# Reading a minibinder interface on a Sulfobacillus EIIA domain

The target is a PTS EIIA type-4 domain-containing protein from Sulfobacillus. Its site combines a helix end and loop, from H22 to E27, with a largely nonpolar helical surface running from L100 through M104 and M108 to I125. Every structure here is a model, and every statement about binding comes from computation, not experiment.

Target sequence: MTGILLVSHSKQLAEGLAQLLHGVAGEDLLIETVGGMKTLGVDATMVLEGVDDLTDLGCTTILIFGDLGSAFLAAETARDLMQGSVDIRVVDAPFVEGSLAACMVLSMGSSAEEAITAAEEAYQIRKR

Starting binder, 63 residues: MDREALRRLARRVRTAYENGMSPSEVAHFMIELLGTDPEAAEVFSARGANPDVFREFRRLVRQ

Structure prediction before any mutation:
């Protein structure tokens, strides 16, 4: 089972994105959010907590999306600390457009690899 | 929600797969429809709000 972890410096931003993804991709996808509540920021400990929440729900593969480069660093650090105990993929994609494309792919029953591909391709799609 | 609109969208998505579009290409096609086709947007919203609609959509696409 593939889960989505949204990593942001602001938990409220990640929660807003999760609502969008659920609204389009449906309840079949497990989505968790991490980020600063009272103060902005995110670190590897927060990411590990989100990973644990998804694995407790039965996820064996986790796709991680981040809003800024430091969110990617936190996610990569958390992945390395897990030492491969969970299949963690830090996806280099736009936070909104990439996670939406990944969720569309997963909602149709396609693989995590195909979801990653769709997410990465979002960098090539302009709004205009 | 209009059940015929559901069938029309599912047929368009299934046809895209049958024409050789990859899952990535189909996903981006669906995202484009969400933003440009009011009938498709209505179906996506109903699909997200109702698990029965979601399952019916997947069934129609996969047949």
């Amino acid at each position: 089972m593939t889960g989505i972890l949204l990593v942001s410096h602001s938990k409220q931003l990640a929660e807003g994105l999760a609502q969008l993804l659920h609204g389009v991709a449906g309840e079949d996808l497990l989505i968790e959010t991490v980020g600063g509540m009272k103060t902005l920021g995110v670190d590897a400990t927060m990411v590990l907590e989100g990973v644990d929440d998804l694995t407790d729900l039965g996820c064996t593969t986790i796709l991680i999306f981040g809003d800024l480069g430091s969110a990617f660093l936190a996610a990569e650090t958390a992945r390395d600390l897990m030492q491969g105990s969970v299949d963690i993929r830090v996806v280099d994609a736009p936070f909104v457009e990439g996670s939406l494309a990944a969720c569309m792919v997963l909602s149709m029953g396609s693989s995590a690899e195909e979801a990653i591909t769709a997410a990465e391709e979002a960098y090539q799609i302009r709004k205009r | 929600m209009d059940r015929e609109a559901l069938r029309r969208l599912a047929r368009r998505v299934r046809t895209a797969y049958e024409n050789g579009m990859s899952p990535s290409e189909v996903a981006h096609f669906m995202i484009e429809l969400l933003g440009t086709d009011p009938e498709a947007a209505e179906v996506f919203s109903a699909r997200g709000a109702n698990p029965d609609v979601f399952r019916e959509f997947r069934r129609l696409v996969r047949q």

The binder faces the site with helices 2, 3 and 4. Each variant carries several swaps, always in the binder, and is compared with the reference, the best design so far.

## The nonpolar face and the helix 3 edge

The first variant is I31L/L34P/V61I, and predicted affinity decreases sharply. In the starting design, I31 rests against target L100, A101 and M104, L34 against target V24, and V61 against target M108. The variant cannot be placed reliably on the target. Proline may disrupt helix 2, though the reshaped side chain at 31 could matter too.

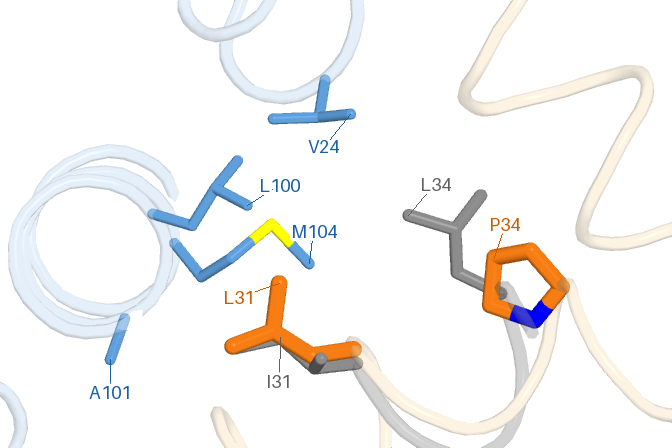
I31L and L34P near target V24, L100, A101 and M104, with old side chains gray, new ones orange and target residues blue. These views use one predicted model apiece and draw its polar contacts as dashes; the text follows the consensus of the predictions, so the two can differ.

L34R/F54L/F57V is expected to be a much weaker binder, and also has no dependable pose. It puts a charge on helix 2 and shrinks the helix 4 side chains that lay on target S107 and M108, probably giving up useful nonpolar surface.

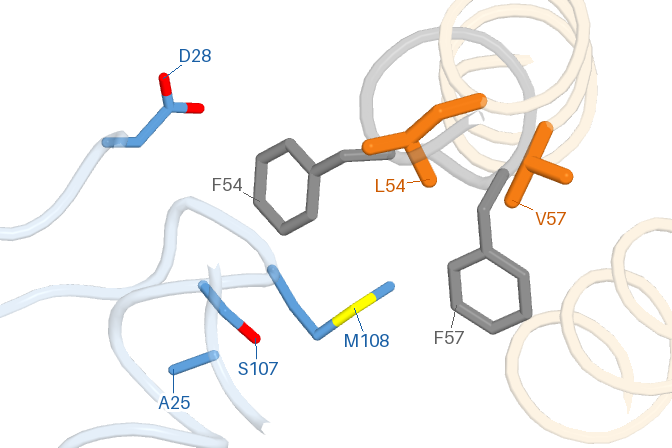
F54L and F57V, laid onto the earlier design's pose, with target A25, D28, S107 and M108.

With F44I/S45L/R47F, predicted affinity increases, and all three swaps carry forward. Position 44 shifts from target M104 to V24. F47 gives up the arginine's hydrogen bond to the target V24 backbone and, like L45, only grazes that region. Binder F54 takes over from V61 on target M108. A more hydrophobic helix 3 plausibly suits the target's valine, but no swap can be credited alone.

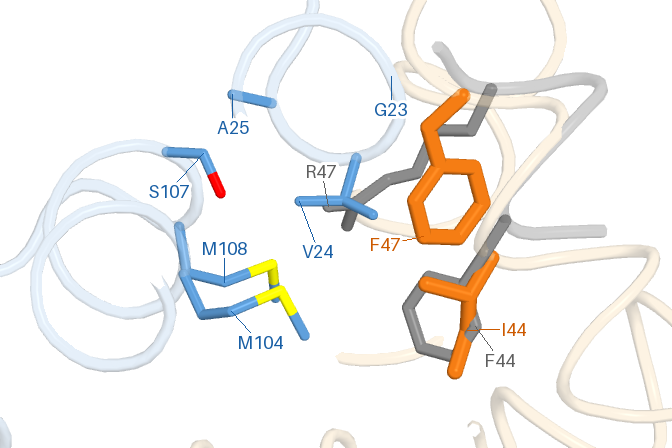
R47F and F44I beside target G23, V24, A25, M104, S107 and M108.

## Helix 2 and the contacts around target G23

For P23V/S24N/A27S, predicted affinity decreases steeply. Binder S24 had hydrogen-bonded to target E121, whereas asparagine bonds to the target E114 backbone. Position 23 moves from target E114 to M108, binder F54 and R58 come off that methionine, and S27 remains a marginal contact. The new contacts apparently do not repay the lost ones.

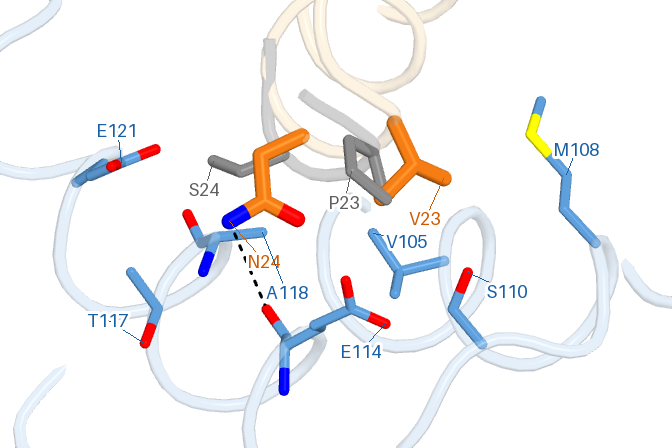
S24N and P23V with target M108, E114, A118 and E121.

M30I/I44L/L45K leaves predicted affinity about unchanged, so the reference stands. I30 still covers target M104, while L44 loosens on target V24 and binder F54 leaves target M108. Lysine at 45 merely brushes the target, as leucine did, which suggests a tolerant edge position.

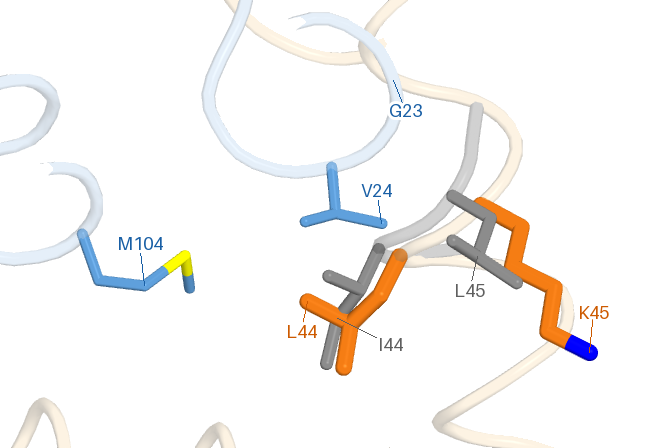
I44L and L45K near target G23, V24 and M104.

I31S/A46E/R58G is expected to bind far more weakly, and no reliable complex emerges. A small hydroxyl side chain is a poor substitute for isoleucine against target L100, A101 and M104. Glycine also removes the arginine that lay on target M108 and may destabilize helix 4.

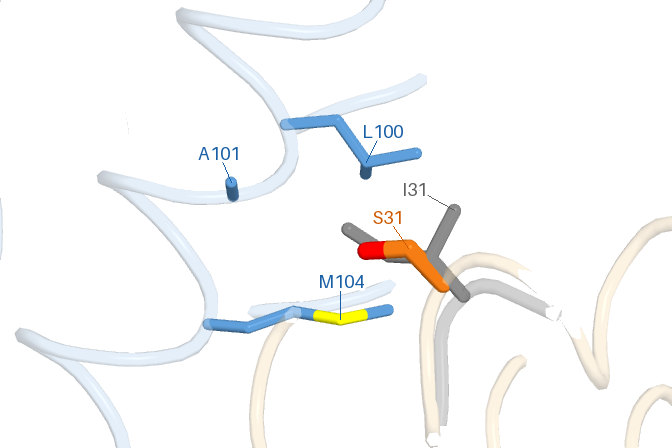
I31S facing target L100, A101 and M104.

Predicted affinity decreases with I44F/A46E/G48A. Binder G48 had made a backbone-to-backbone hydrogen bond with target G23; alanine simply leans on that residue, and E46 finds no steady partner. F44 touches both target V24 and M104, and other nonpolar contacts appear, yet they do not compensate. The close backbone approach may require glycine.

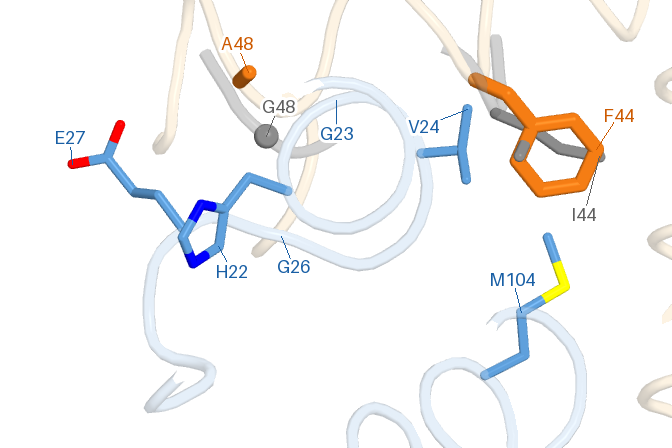
G48A and I44F with target G23, V24 and M104.

P23G/I31F/R62L brings a large decrease in predicted affinity, with no trustworthy pose. The reference has P23 on target E114 and R62 bonded to the target M108 backbone, which leucine's side chain cannot do. Leucine, serine and phenylalanine at 31 have each accompanied a large loss, hinting that isoleucine's shape matters, although other swaps came along every time.

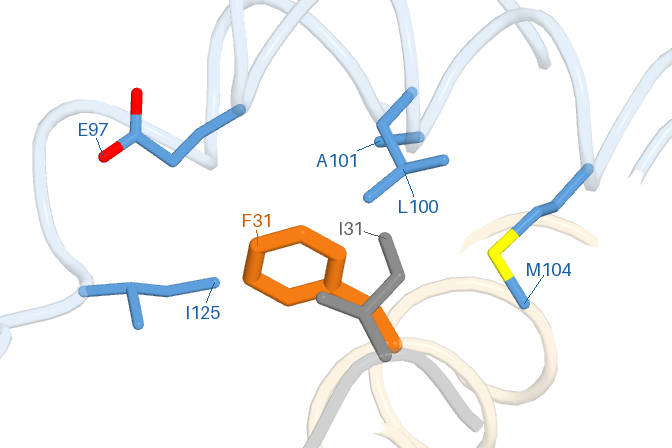
I31F among target E97, L100, A101, M104 and I125.

## Around target M104 and M108

P23A/E32R/F54N is expected to be a stronger binder and becomes the reference. A23 keeps the contact with target E114, and position 32 has no steady partner with either charge. N54 only skims target G26 and S107, where phenylalanine lay on S107 and M108. Meanwhile binder A27 and I44 settle onto target M104, so the gain may come from closer seating around that methionine.

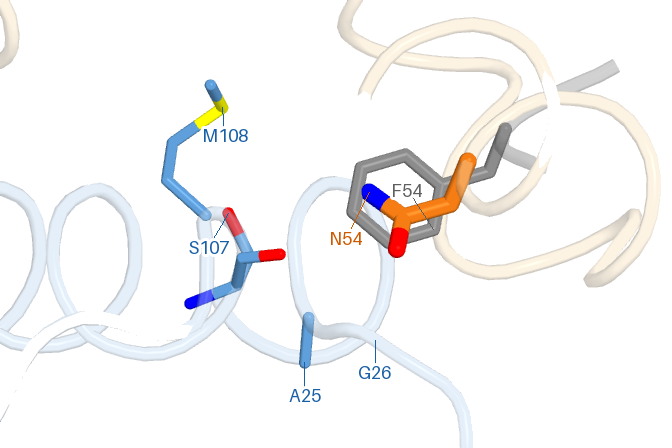
F54N between target A25, G26, S107 and M108.

With E25Q/M30R/F47T, predicted affinity decreases greatly and the binder's placement becomes uncertain. Binder E25 had no steady contact, but M30 lay on target M104 and M108, and F47 by now rests on target V24. Charged or polar replacements at those nonpolar contacts are the likelier causes.

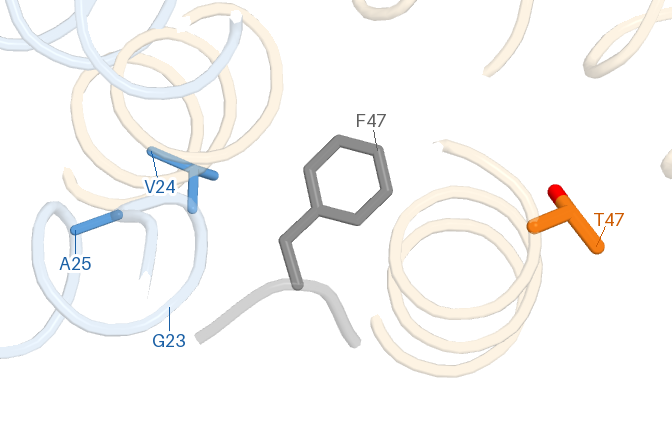
F47T, laid onto the earlier design's pose, near target G23, V24 and A25.

R55W/F57Y/R58K is expected to be a weaker binder. Tryptophan forfeits the salt bridge from binder R55 to target E27, and Y57 hardly reaches target M108, which F57 covered. K58 stays on M108 and bonds to the target S107 backbone, and binder R62 bonds to the M108 backbone. These additions seem not to offset the losses, which extend to the binder A23, A27 and I44 contacts with target E114 and M104.

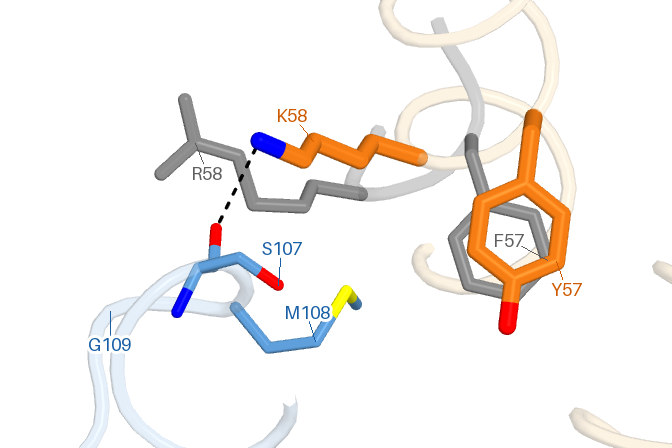
R58K and F57Y beside target S107, M108 and G109.

A27M/L45S/F57V sharply decreases predicted affinity, leaving no credible pose. Binder A27 sits against target M104, where methionine may be too bulky, and valine has less reach than phenylalanine toward target M108. L45 was only a glancing contact.

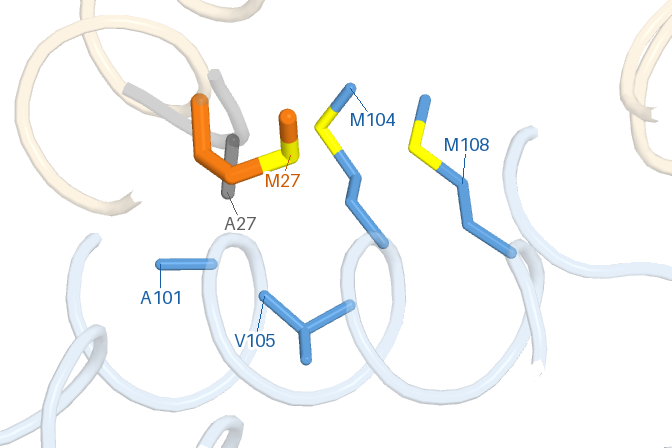
A27M facing target A101, M104, V105 and M108.

A27I/G48Q/V61I is expected to be far weaker, again without a settled pose. It enlarges both the alanine on target M104 and the glycine bonded to target G23, so crowding at either is a reasonable explanation.

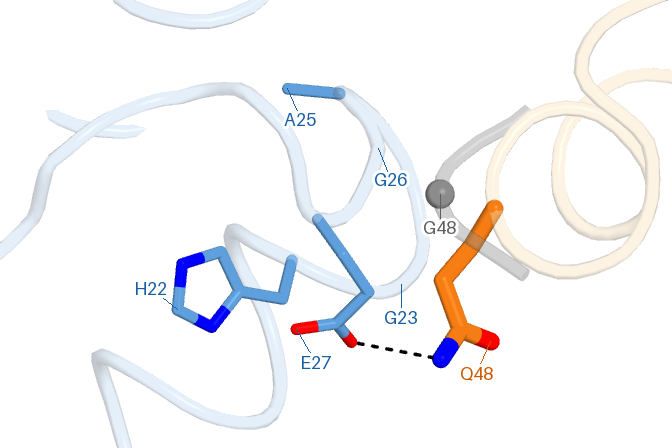
G48Q beside target H22, G23, A25, G26 and E27.

For A27S/P51A/F57L, predicted affinity decreases by a wide margin. S27 keeps target M104 and adds a bond to the target A101 backbone, and L57 still touches target M108. Only the contact of binder P51 with target E27 disappears, so the contacts do not explain the size of the drop.

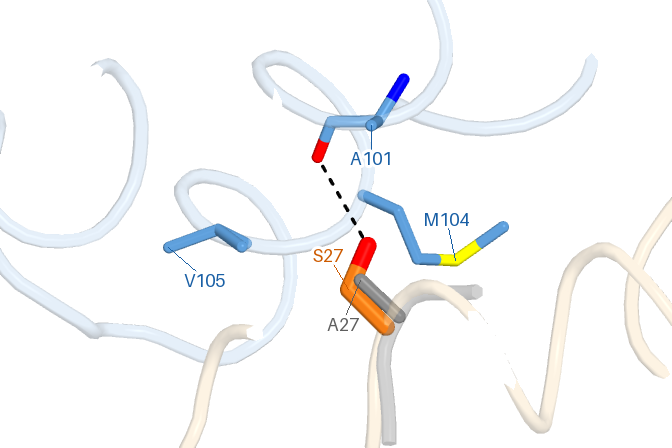
A27S with target A101, M104 and V105.

## Target V24 and the rims of the site

Y17L/I44F/L45A is expected to be a much weaker binder. Positions 17 and 45 lose faint contacts, and F44 touches target V24 and M104 as isoleucine did. However, binder A27 leaves target M104 and F57 leaves target M108. New polar links, from binder N54 to the target V24 backbone and from R58 to target D28, apparently cannot replace that packing.

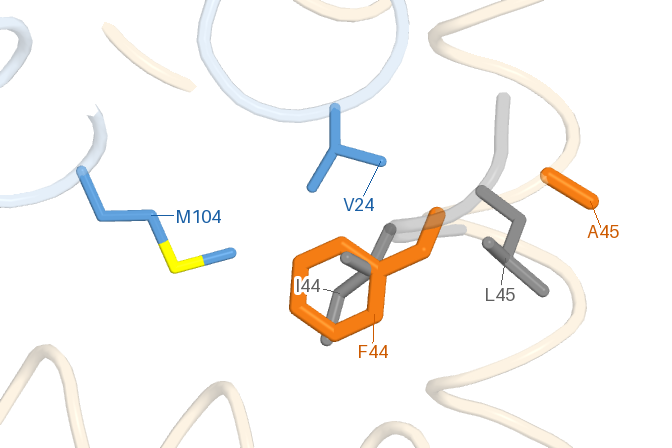
I44F and L45A near target V24 and M104, with the old binder laid onto the new pose.

Predicted affinity decreases for A23P/I44M/F47M. Proline keeps the contact with target E114, but M44 only grazes target V24 and M104, and M47 lets go of V24. The binder G48 backbone bond goes too, along with the A27 and P51 contacts. Flexible methionines may hold helix 3 less firmly than isoleucine and phenylalanine.

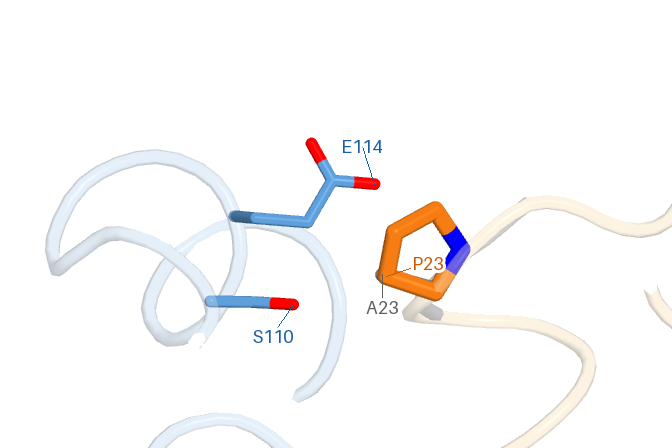
A23P beside target S110 and E114.

With H28Y/L45S/P51H, predicted affinity increases, and the swaps are kept. Y28 retains the histidine's bond to the target A118 backbone and its contact with I125, while adding a bond to the A122 backbone and packing on A101 and A118. H51 stays on target E27, bonds to the target A25 backbone and, with binder N54, lies against target G26. S45 remains peripheral. Both rims gain contacts, and either or both could account for the improvement.

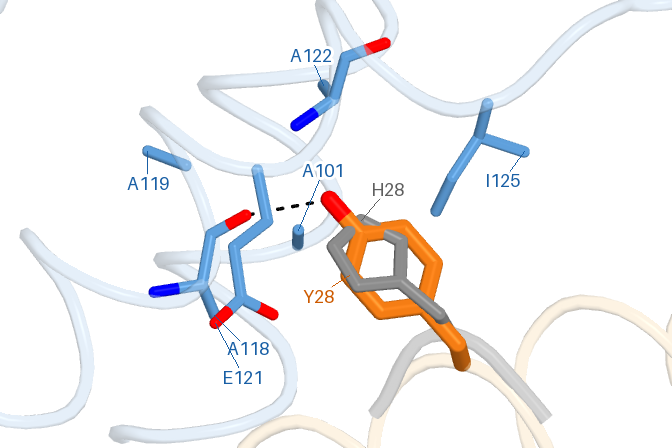
H28Y among target A101, A118, A119, E121, A122 and I125.

## What the target asks of a binder

The best design overall combines F44I/R47F, P23A/E32R/F54N and H28Y/L45S/P51H. It has a confidently modelled interface and is expected to be a far stronger binder than the start.

Final binder: MDREALRRLARRVRTAYENGMSASEVAYFMIRLLGTDPEAAEVISAFGANHDVNREFRRLVRQ

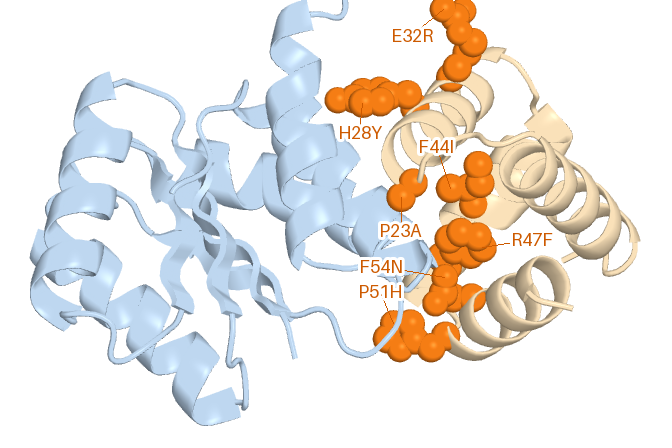
The final complex, with the target pale blue, the binder pale orange and side chains that differ from the start as orange spheres.

The predictions favor a closely fitted nonpolar center, though the grouped swaps make each single preference an inference. Around target M104, that means a small alanine at binder position 27, methionine or perhaps isoleucine at 30, and isoleucine at 31. Binder I44 and F47 cover target V24, while F57 and R58 lie on target M108.

At the rims, they favor hydrogen bonds, mostly to exposed target backbone: binder G48 to G23, H51 to A25, N54 to S107, and Y28 to A118 and A122. Binder S24 and R55 meet the target carboxylates E121 and E27, respectively. Position 45 accepts varied side chains.

The changes to avoid, on these predictions, are anything larger at 27 or 48, replacement of I31 or F57, phenylalanine or methionine at 44, and charged or polar residues at 30 or 47. New polar contacts do not appear to pay when they come at the cost of packing on the target's M104 and M108.